# Worked Problems: A Nanobody on a Helical Face of a Sigma-54 Interaction Domain Protein

The target is a Sigma-54 interaction domain protein from Bacilli; the binder is a nanobody of 112 residues. Every structure and every verdict below is computed, and nothing here has been measured.

Target sequence: SNANVGVFVLMHGDSTASSMLKTAQELLGTSIGTAMNMPLTMEVQTMYEQLRNQVITQKESLNNGILLLTDMGSLNSFGNMLFEETGIRTKAITMTSTMIVLEAIRMASVGRSLEDIYQNIQLSFESVVREQFRSSLQK

Starting binder sequence: EVQLVESGGGLVQAGGSLRLSCVASGIILEYNPLAWYRQPPGNERDWVATIFEDITIYADSVKGRFTVSRDNAKNTLYLQMNSLEPEDTATYYCWDNDNEIWGQGTLVTVSS

Residues are numbered sequentially along each chain, so the binder numbers are not a standard antibody scheme.

The site lies on target helices. V44, Q45 and Y48 form one patch; S74, S77, F78, N80 and M81 form another; E84 and E85 add negative charge at one edge. In the starting model, the binder's CDR2 does most of the work. F52 packs on S74, S77, F78 and M81, I55 on V44, Q45, Y48 and M81, and I57 on M81 and E85. E53 packs on V44 and hydrogen-bonds to S74. T50 and the framework residues Y37 and W47 hydrogen-bond to E84, and W47 also packs on E84 and E85. From CDR3, N97 packs on and hydrogen-bonds to N80.

Each mutant is compared with the incumbent, the best design so far. The starting design is the first incumbent.

## 1. P33I with E53K

Q: In the incumbent, P33 in CDR1 only just reaches target S77, while E53 in CDR2 packs on V44 and hydrogen-bonds to S74. Tell me whether P33I plus E53K leaves the binder binding the target better or worse than the incumbent.

A: Much worse, by prediction. The model finds no placement it trusts, so there are no new contacts to read. E53K reverses a charge at a residue that was in use, which may contribute, but the pair cannot be separated. The incumbent stays.

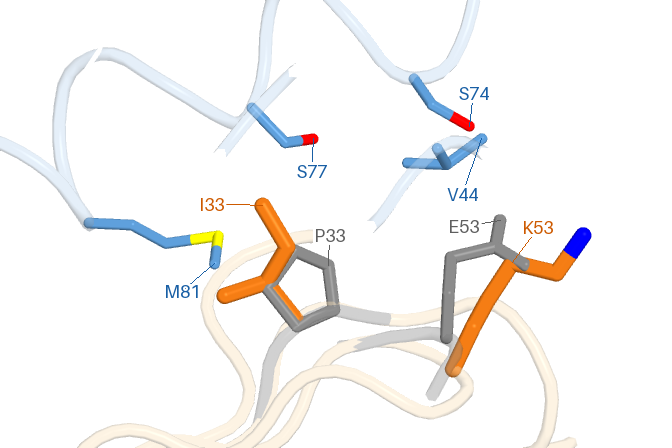
P33I and E53K laid onto the earlier design's pose, with the old side chains gray, the new ones orange and target residues V44, S74, S77 and M81 blue. Throughout, dashed lines are the polar contacts of just the one model drawn; a bond that most other predictions lack is treated as absent in the text.

## 2. I57V

Q: I57, in CDR2, packs on target M81 and E85. Does the binder bind the target better with I57V?

A: No, the prediction is far worse. No reliable pose emerges. Valine is also greasy but slightly smaller, so the likely loss is fill against M81, although such a large drop from so small a trim is more than the contacts explain. The incumbent stays.

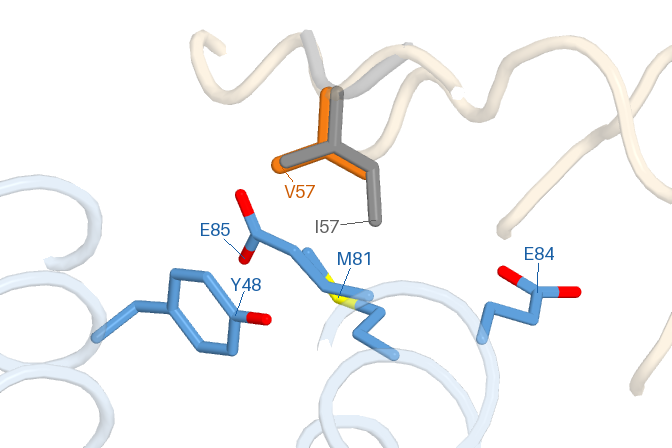
I57V, with target residues Y48, M81, E84 and E85.

## 3. F52Q

Q: F52, in CDR2, packs on target S74, S77, F78 and M81. What verdict would you give F52Q for binding the target?

A: Strongly unfavourable; predicted binding falls a long way, and the model cannot settle on a pose. Glutamine puts a polar group where an aromatic ring met F78 and M81, and the probable cost is that hydrophobic contact. The incumbent stays.

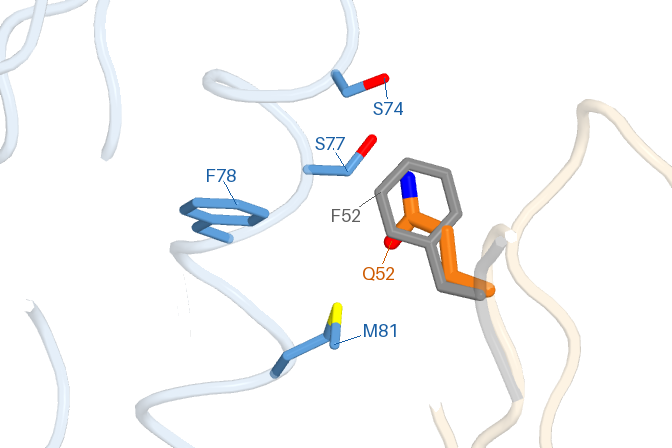
F52Q laid onto the earlier design's pose, with target residues S74, S77, F78 and M81.

## 4. I57F

Q: Return to I57, which packs on target M81 and E85, and now enlarge it. How should the I57F mutant be ranked against the incumbent in binding the target?

A: Far below it, by prediction, again without a dependable pose. Phenylalanine keeps the greasy character but is bulkier, so size or shape is the likelier problem. The incumbent stays.

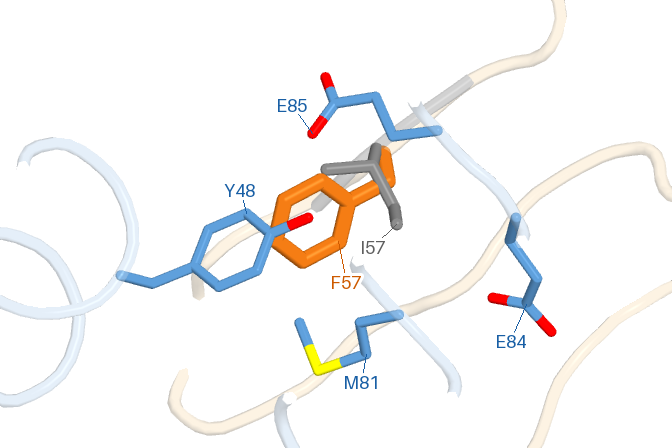
I57F laid onto the earlier design's pose, with target residues Y48, M81, E84 and E85.

## 5. I57P

Q: The same isoleucine, with the same contacts to M81 and E85, becomes proline. Summarise the binding consequence of the I57P mutant for the target.

A: Greatly reduced binding is predicted, and no convincing pose is found. Proline is smaller than isoleucine and restricts the backbone, so it may both lose packing and disturb the loop. The incumbent stays.

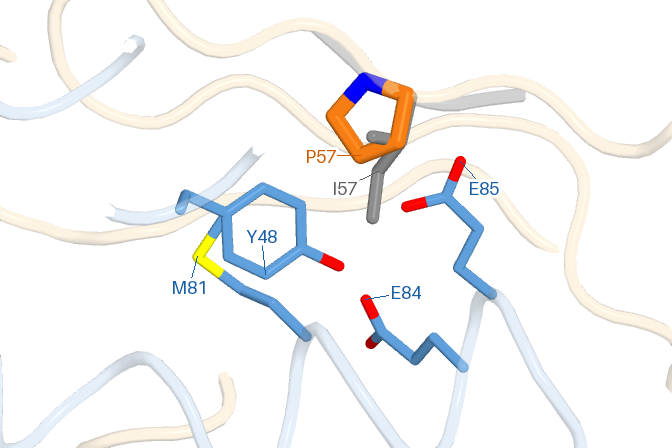
I57P, with target residues Y48, M81, E84 and E85.

## 6. I55F

Q: I55, in CDR2, packs on target V44, Q45, Y48 and M81. Classify the effect of I55F on interface affinity: enhancing, neutral, or detrimental?

A: Enhancing, by prediction. F55 touches the same four target residues. Nearby, F52 now also packs on V44 and I57 on Y48, while E53 loses its hydrogen bond to S74. The larger aromatic side chain probably covers this mostly hydrophobic patch more fully, outweighing the lost bond. I55F is carried forward, and this mutant becomes the incumbent.

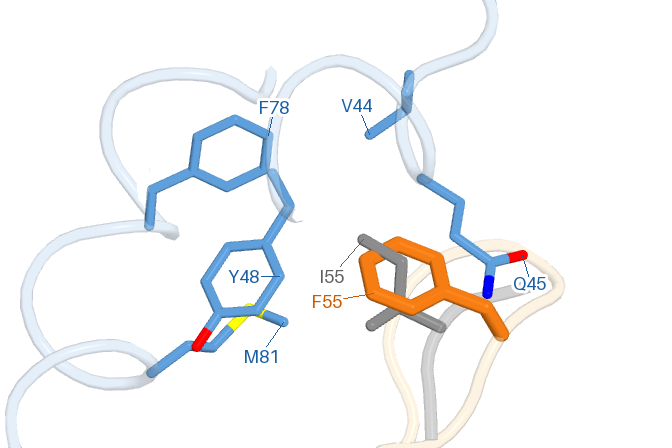
I55F, with target residues V44, Q45, Y48, F78 and M81.

## 7. N97H

Q: N97, in CDR3, packs on target N80 and hydrogen-bonds to it. Tell me whether N97H leaves the binder binding the target better or worse than the incumbent.

A: Better, the model predicts. H97 still packs on N80, but its hydrogen bond now goes to E84, and E53 regains its bond to S74. A polar ring that can reach an acidic residue plausibly suits this edge of the site. N97H joins I55F in the new incumbent.

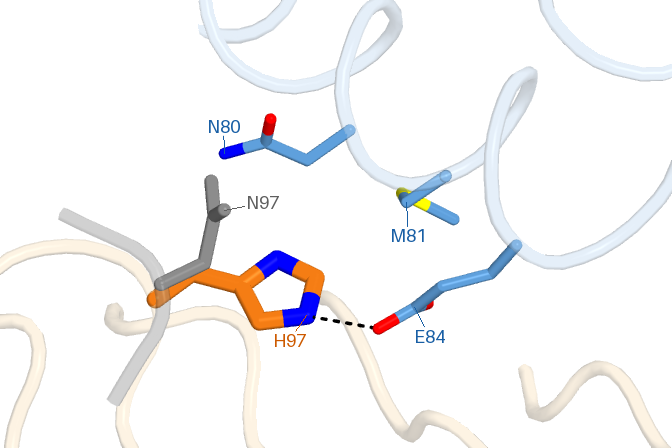
N97H, with target residues N80, M81 and E84.

## 8. P33L with F52L

Q: P33 only just reaches target S77. F52 packs on V44, S74, S77, F78 and M81. Does the binder bind the target better with both changed to leucine?

A: Yes, better, by prediction. L33 now packs on S77 and M81. L52 keeps S77, F78 and M81 but gives up V44 and S74. One reading is that the two leucines share the hydrophobic surface around M81, though the pair was never split, so neither can claim the gain. Both mutations are carried forward in the new incumbent.

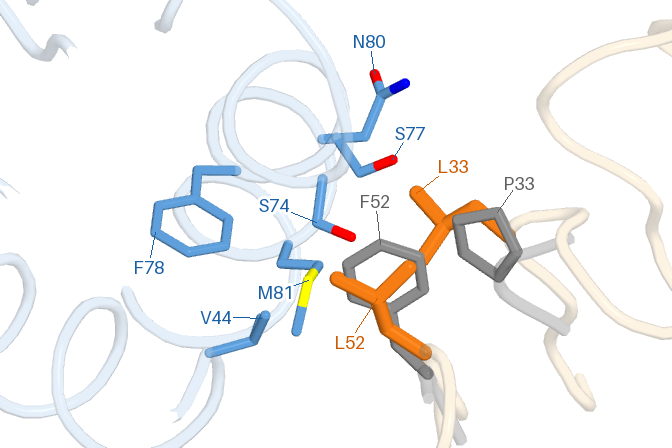
P33L and F52L, with target residues V44, S74, S77, F78, N80 and M81.

## 9. A35D

Q: A35, in CDR1, sits close to target E84 with hardly any contact. What verdict would you give A35D for binding the target?

A: Strongly unfavourable; predicted binding drops far. D35 places a negative charge near the negative E84, and F55 loses its packing on V44. Repulsion between like charges is the natural inference. The incumbent stays.

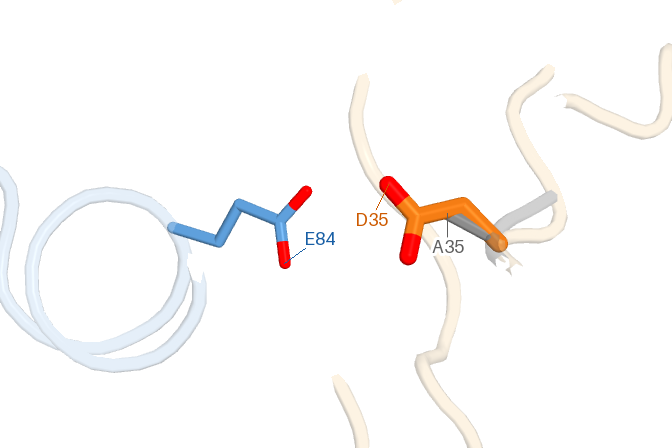
A35D, with target residue E84.

## 10. L52W

Q: L52 packs on target S77, F78 and M81. How should the L52W mutant be ranked against the incumbent in binding the target?

A: Below it, by prediction. W52 packs on S74, S77 and M81 but no longer on F78, while L33 picks up N80. The large ring system probably fits less well beside F78 than leucine does. The incumbent stays.

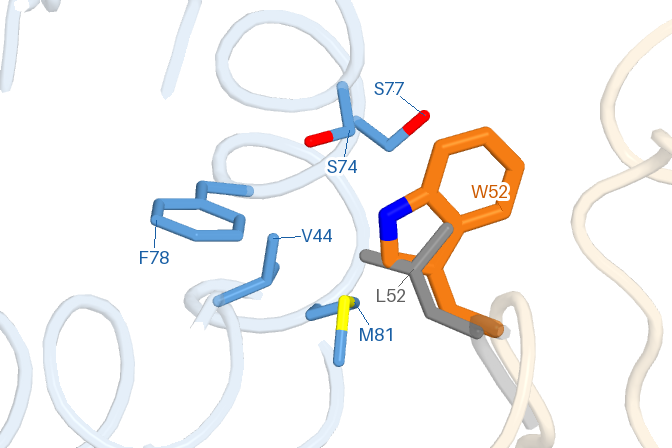
L52W, with target residues V44, S74, S77, F78 and M81.

## 11. T50M

Q: T50, in CDR2, hydrogen-bonds to target E84. Summarise the binding consequence of the T50M mutant for the target.

A: Reduced binding is predicted. M50 packs on N80, M81 and E84, but its own bond to E84 is gone, as are those from W47 and H97. H97 bonds to N80 instead, and I57 loses Y48. Extra greasy contact seemingly does not repay the lost polar contacts with an acidic residue. The incumbent stays.

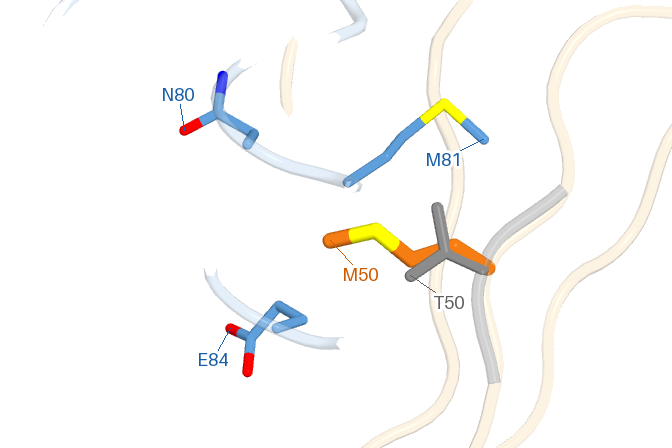
T50M, with target residues N80, M81 and E84.

## 12. A35Y with F55Y

Q: A35 lies near target E84 with little contact; F55 packs on V44, Q45, Y48 and M81. Classify the effect of A35Y plus F55Y on interface affinity: enhancing, neutral, or detrimental?

A: Highly detrimental, by prediction, with no pose worth trusting. A35Y adds much bulk at a tight-looking spot, and F55Y adds a polar hydroxyl to a greasy contact. Either could be responsible. The incumbent stays.

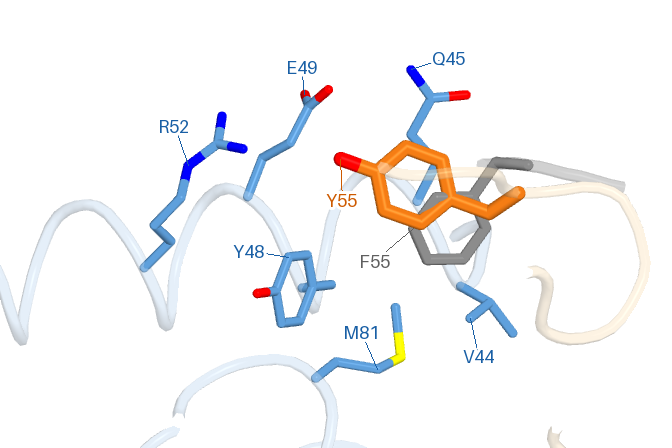
F55Y, with target residues V44, Q45, Y48, E49, R52 and M81.

## 13. F55I

Q: F55 packs on target V44, Q45, Y48 and M81. Tell me whether F55I, which restores the starting residue, leaves the binder binding the target better or worse than the incumbent.

A: Worse, by prediction. I55 holds V44 and Q45 but loses Y48 and M81, and L52 loses F78, while L33 gains N80. The smaller side chain probably covers too little of the patch. The incumbent stays.

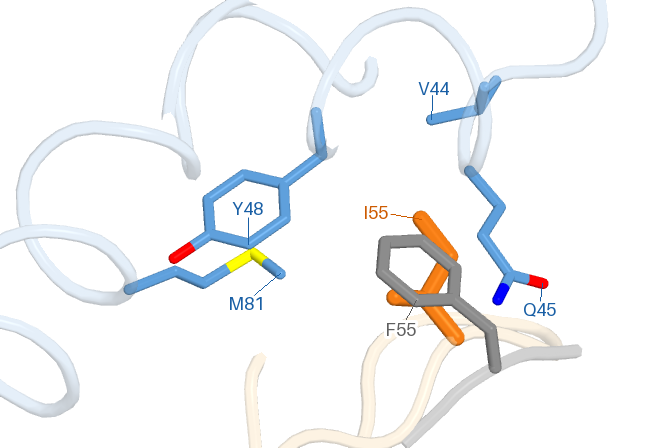
F55I, with target residues V44, Q45, Y48 and M81.

## 14. L33T with I57Y

Q: L33 packs on target S77 and M81; I57 packs on Y48, M81 and E85. Does the binder bind the target better with L33T and I57Y together?

A: No, far worse is the prediction, and no credible pose appears. Threonine is smaller and more polar than leucine, and tyrosine is much bulkier than isoleucine. Both plausibly hurt, but their shares are unknown. The incumbent stays.

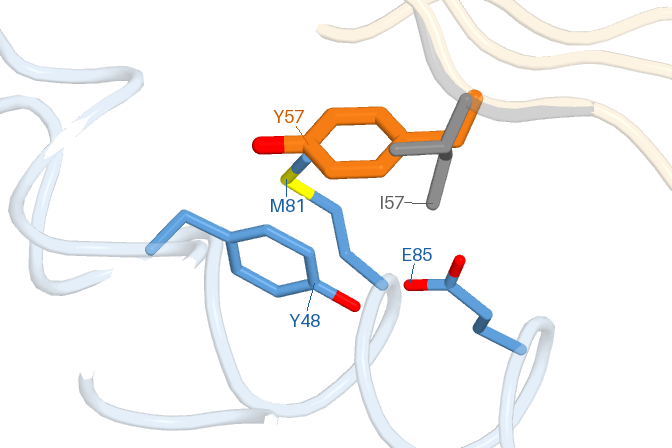
I57Y laid onto the earlier design's pose, with target residues Y48, M81 and E85.

## 15. A35V with L52A

Q: A35 barely meets target E84, and L52 packs on S77, F78 and M81. What verdict would you give A35V plus L52A for binding the target?

A: Strongly unfavourable; predicted binding falls sharply. V35 packs on E84, but A52 keeps only M81. L33 loses S77, and W47 and T50 lose their hydrogen bonds to E84. Y37 now bonds to the backbone of E84, T50 packs on M81 and F55 reaches F78. Lost side-chain volume at 52 is a likely factor, though A35V may share the blame. The incumbent stays.

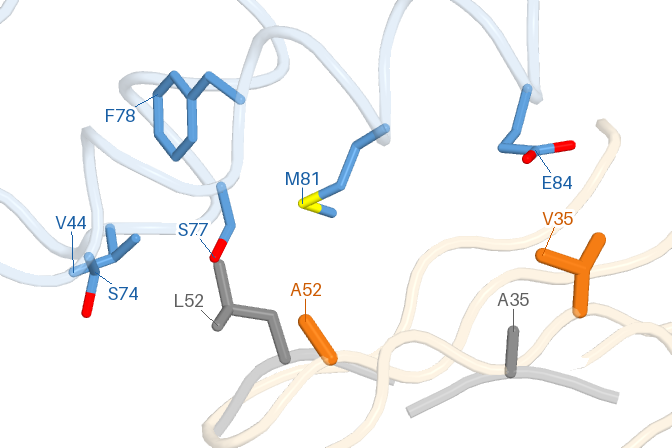
L52A and A35V, with target residues V44, S74, S77, F78, M81 and E84.

## 16. F55W

Q: F55 packs on target V44, Q45, Y48 and M81. How should the F55W mutant be ranked against the incumbent in binding the target?

A: Level with it, by prediction. W55 packs on the same four residues, so this patch seems to accept either large, mostly hydrophobic aromatic. With no gain, the incumbent keeps F55.

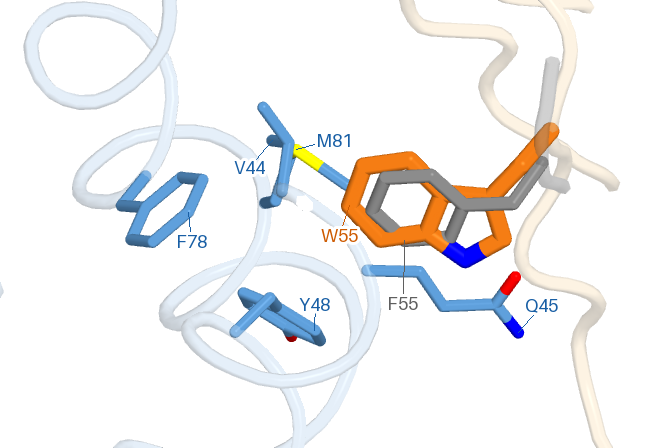
F55W, with target residues V44, Q45, Y48, F78 and M81.

## 17. L52I with I57Y

Q: L52 packs on target S77, F78 and M81; I57 packs on Y48, M81 and E85. Summarise the binding consequence of the L52I plus I57Y mutant for the target.

A: Greatly reduced binding is predicted, without a usable pose. Tyrosine's added bulk at 57 is a reasonable suspect, but L52I changes side-chain shape too and is not tested alone. The incumbent stays.

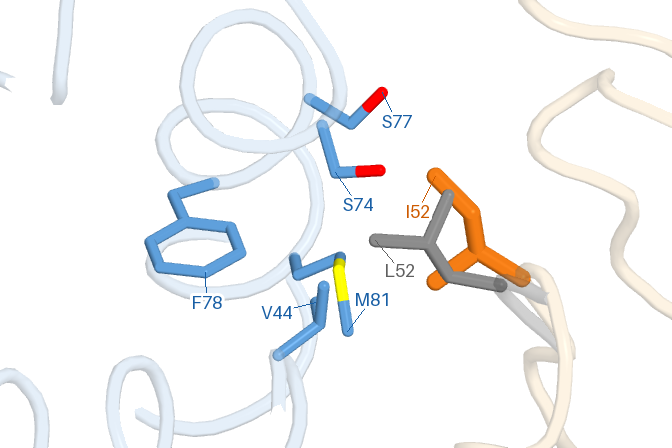
L52I laid onto the earlier design's pose, with target residues V44, S74, S77, F78 and M81.

## The best design and what the site wants

The overall best is the mutant from problem 8, carrying P33L, F52L, I55F and N97H. It is predicted to bind far better than the starting design.

Final binder sequence: EVQLVESGGGLVQAGGSLRLSCVASGIILEYNLLAWYRQPPGNERDWVATILEDFTIYADSVKGRFTVSRDNAKNTLYLQMNSLEPEDTATYYCWDHDNEIWGQGTLVTVSS

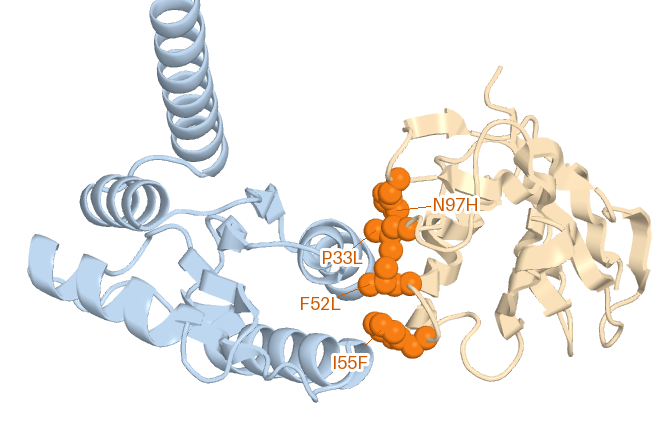
The whole final complex, target pale blue and binder pale orange, with the side chains that differ from the start as orange spheres.

The predictions favor a hydrophobic CDR2 surface against the target helices, flanked by polar contacts to E84. At 55, a large aromatic is preferred: phenylalanine and tryptophan rank level, isoleucine lower. Tyrosine fails there only alongside A35Y, so its own effect is open.

At 52, leucine works well together with L33. Glutamine fails badly alone and tryptophan is moderately worse; alanine and isoleucine appear only in failing pairs. At 33, leucine adds packing on S77 and M81, but its separate value is untested.

Position 57 is the least forgiving. Keep isoleucine: valine, phenylalanine and proline each fail badly alone, and tyrosine fails in both pairs that contain it.

Around E84, the predictions favor side chains that can hydrogen-bond: Y37, W47, T50 and H97. Replacing T50 with methionine costs binding. Avoid a negative charge at 35, where alanine is the safe choice; larger residues there were tried only in failing pairs. E53 bonds to S74 in the final model, and its one replacement, lysine, fails in a pair, so keeping glutamate is prudent rather than proven.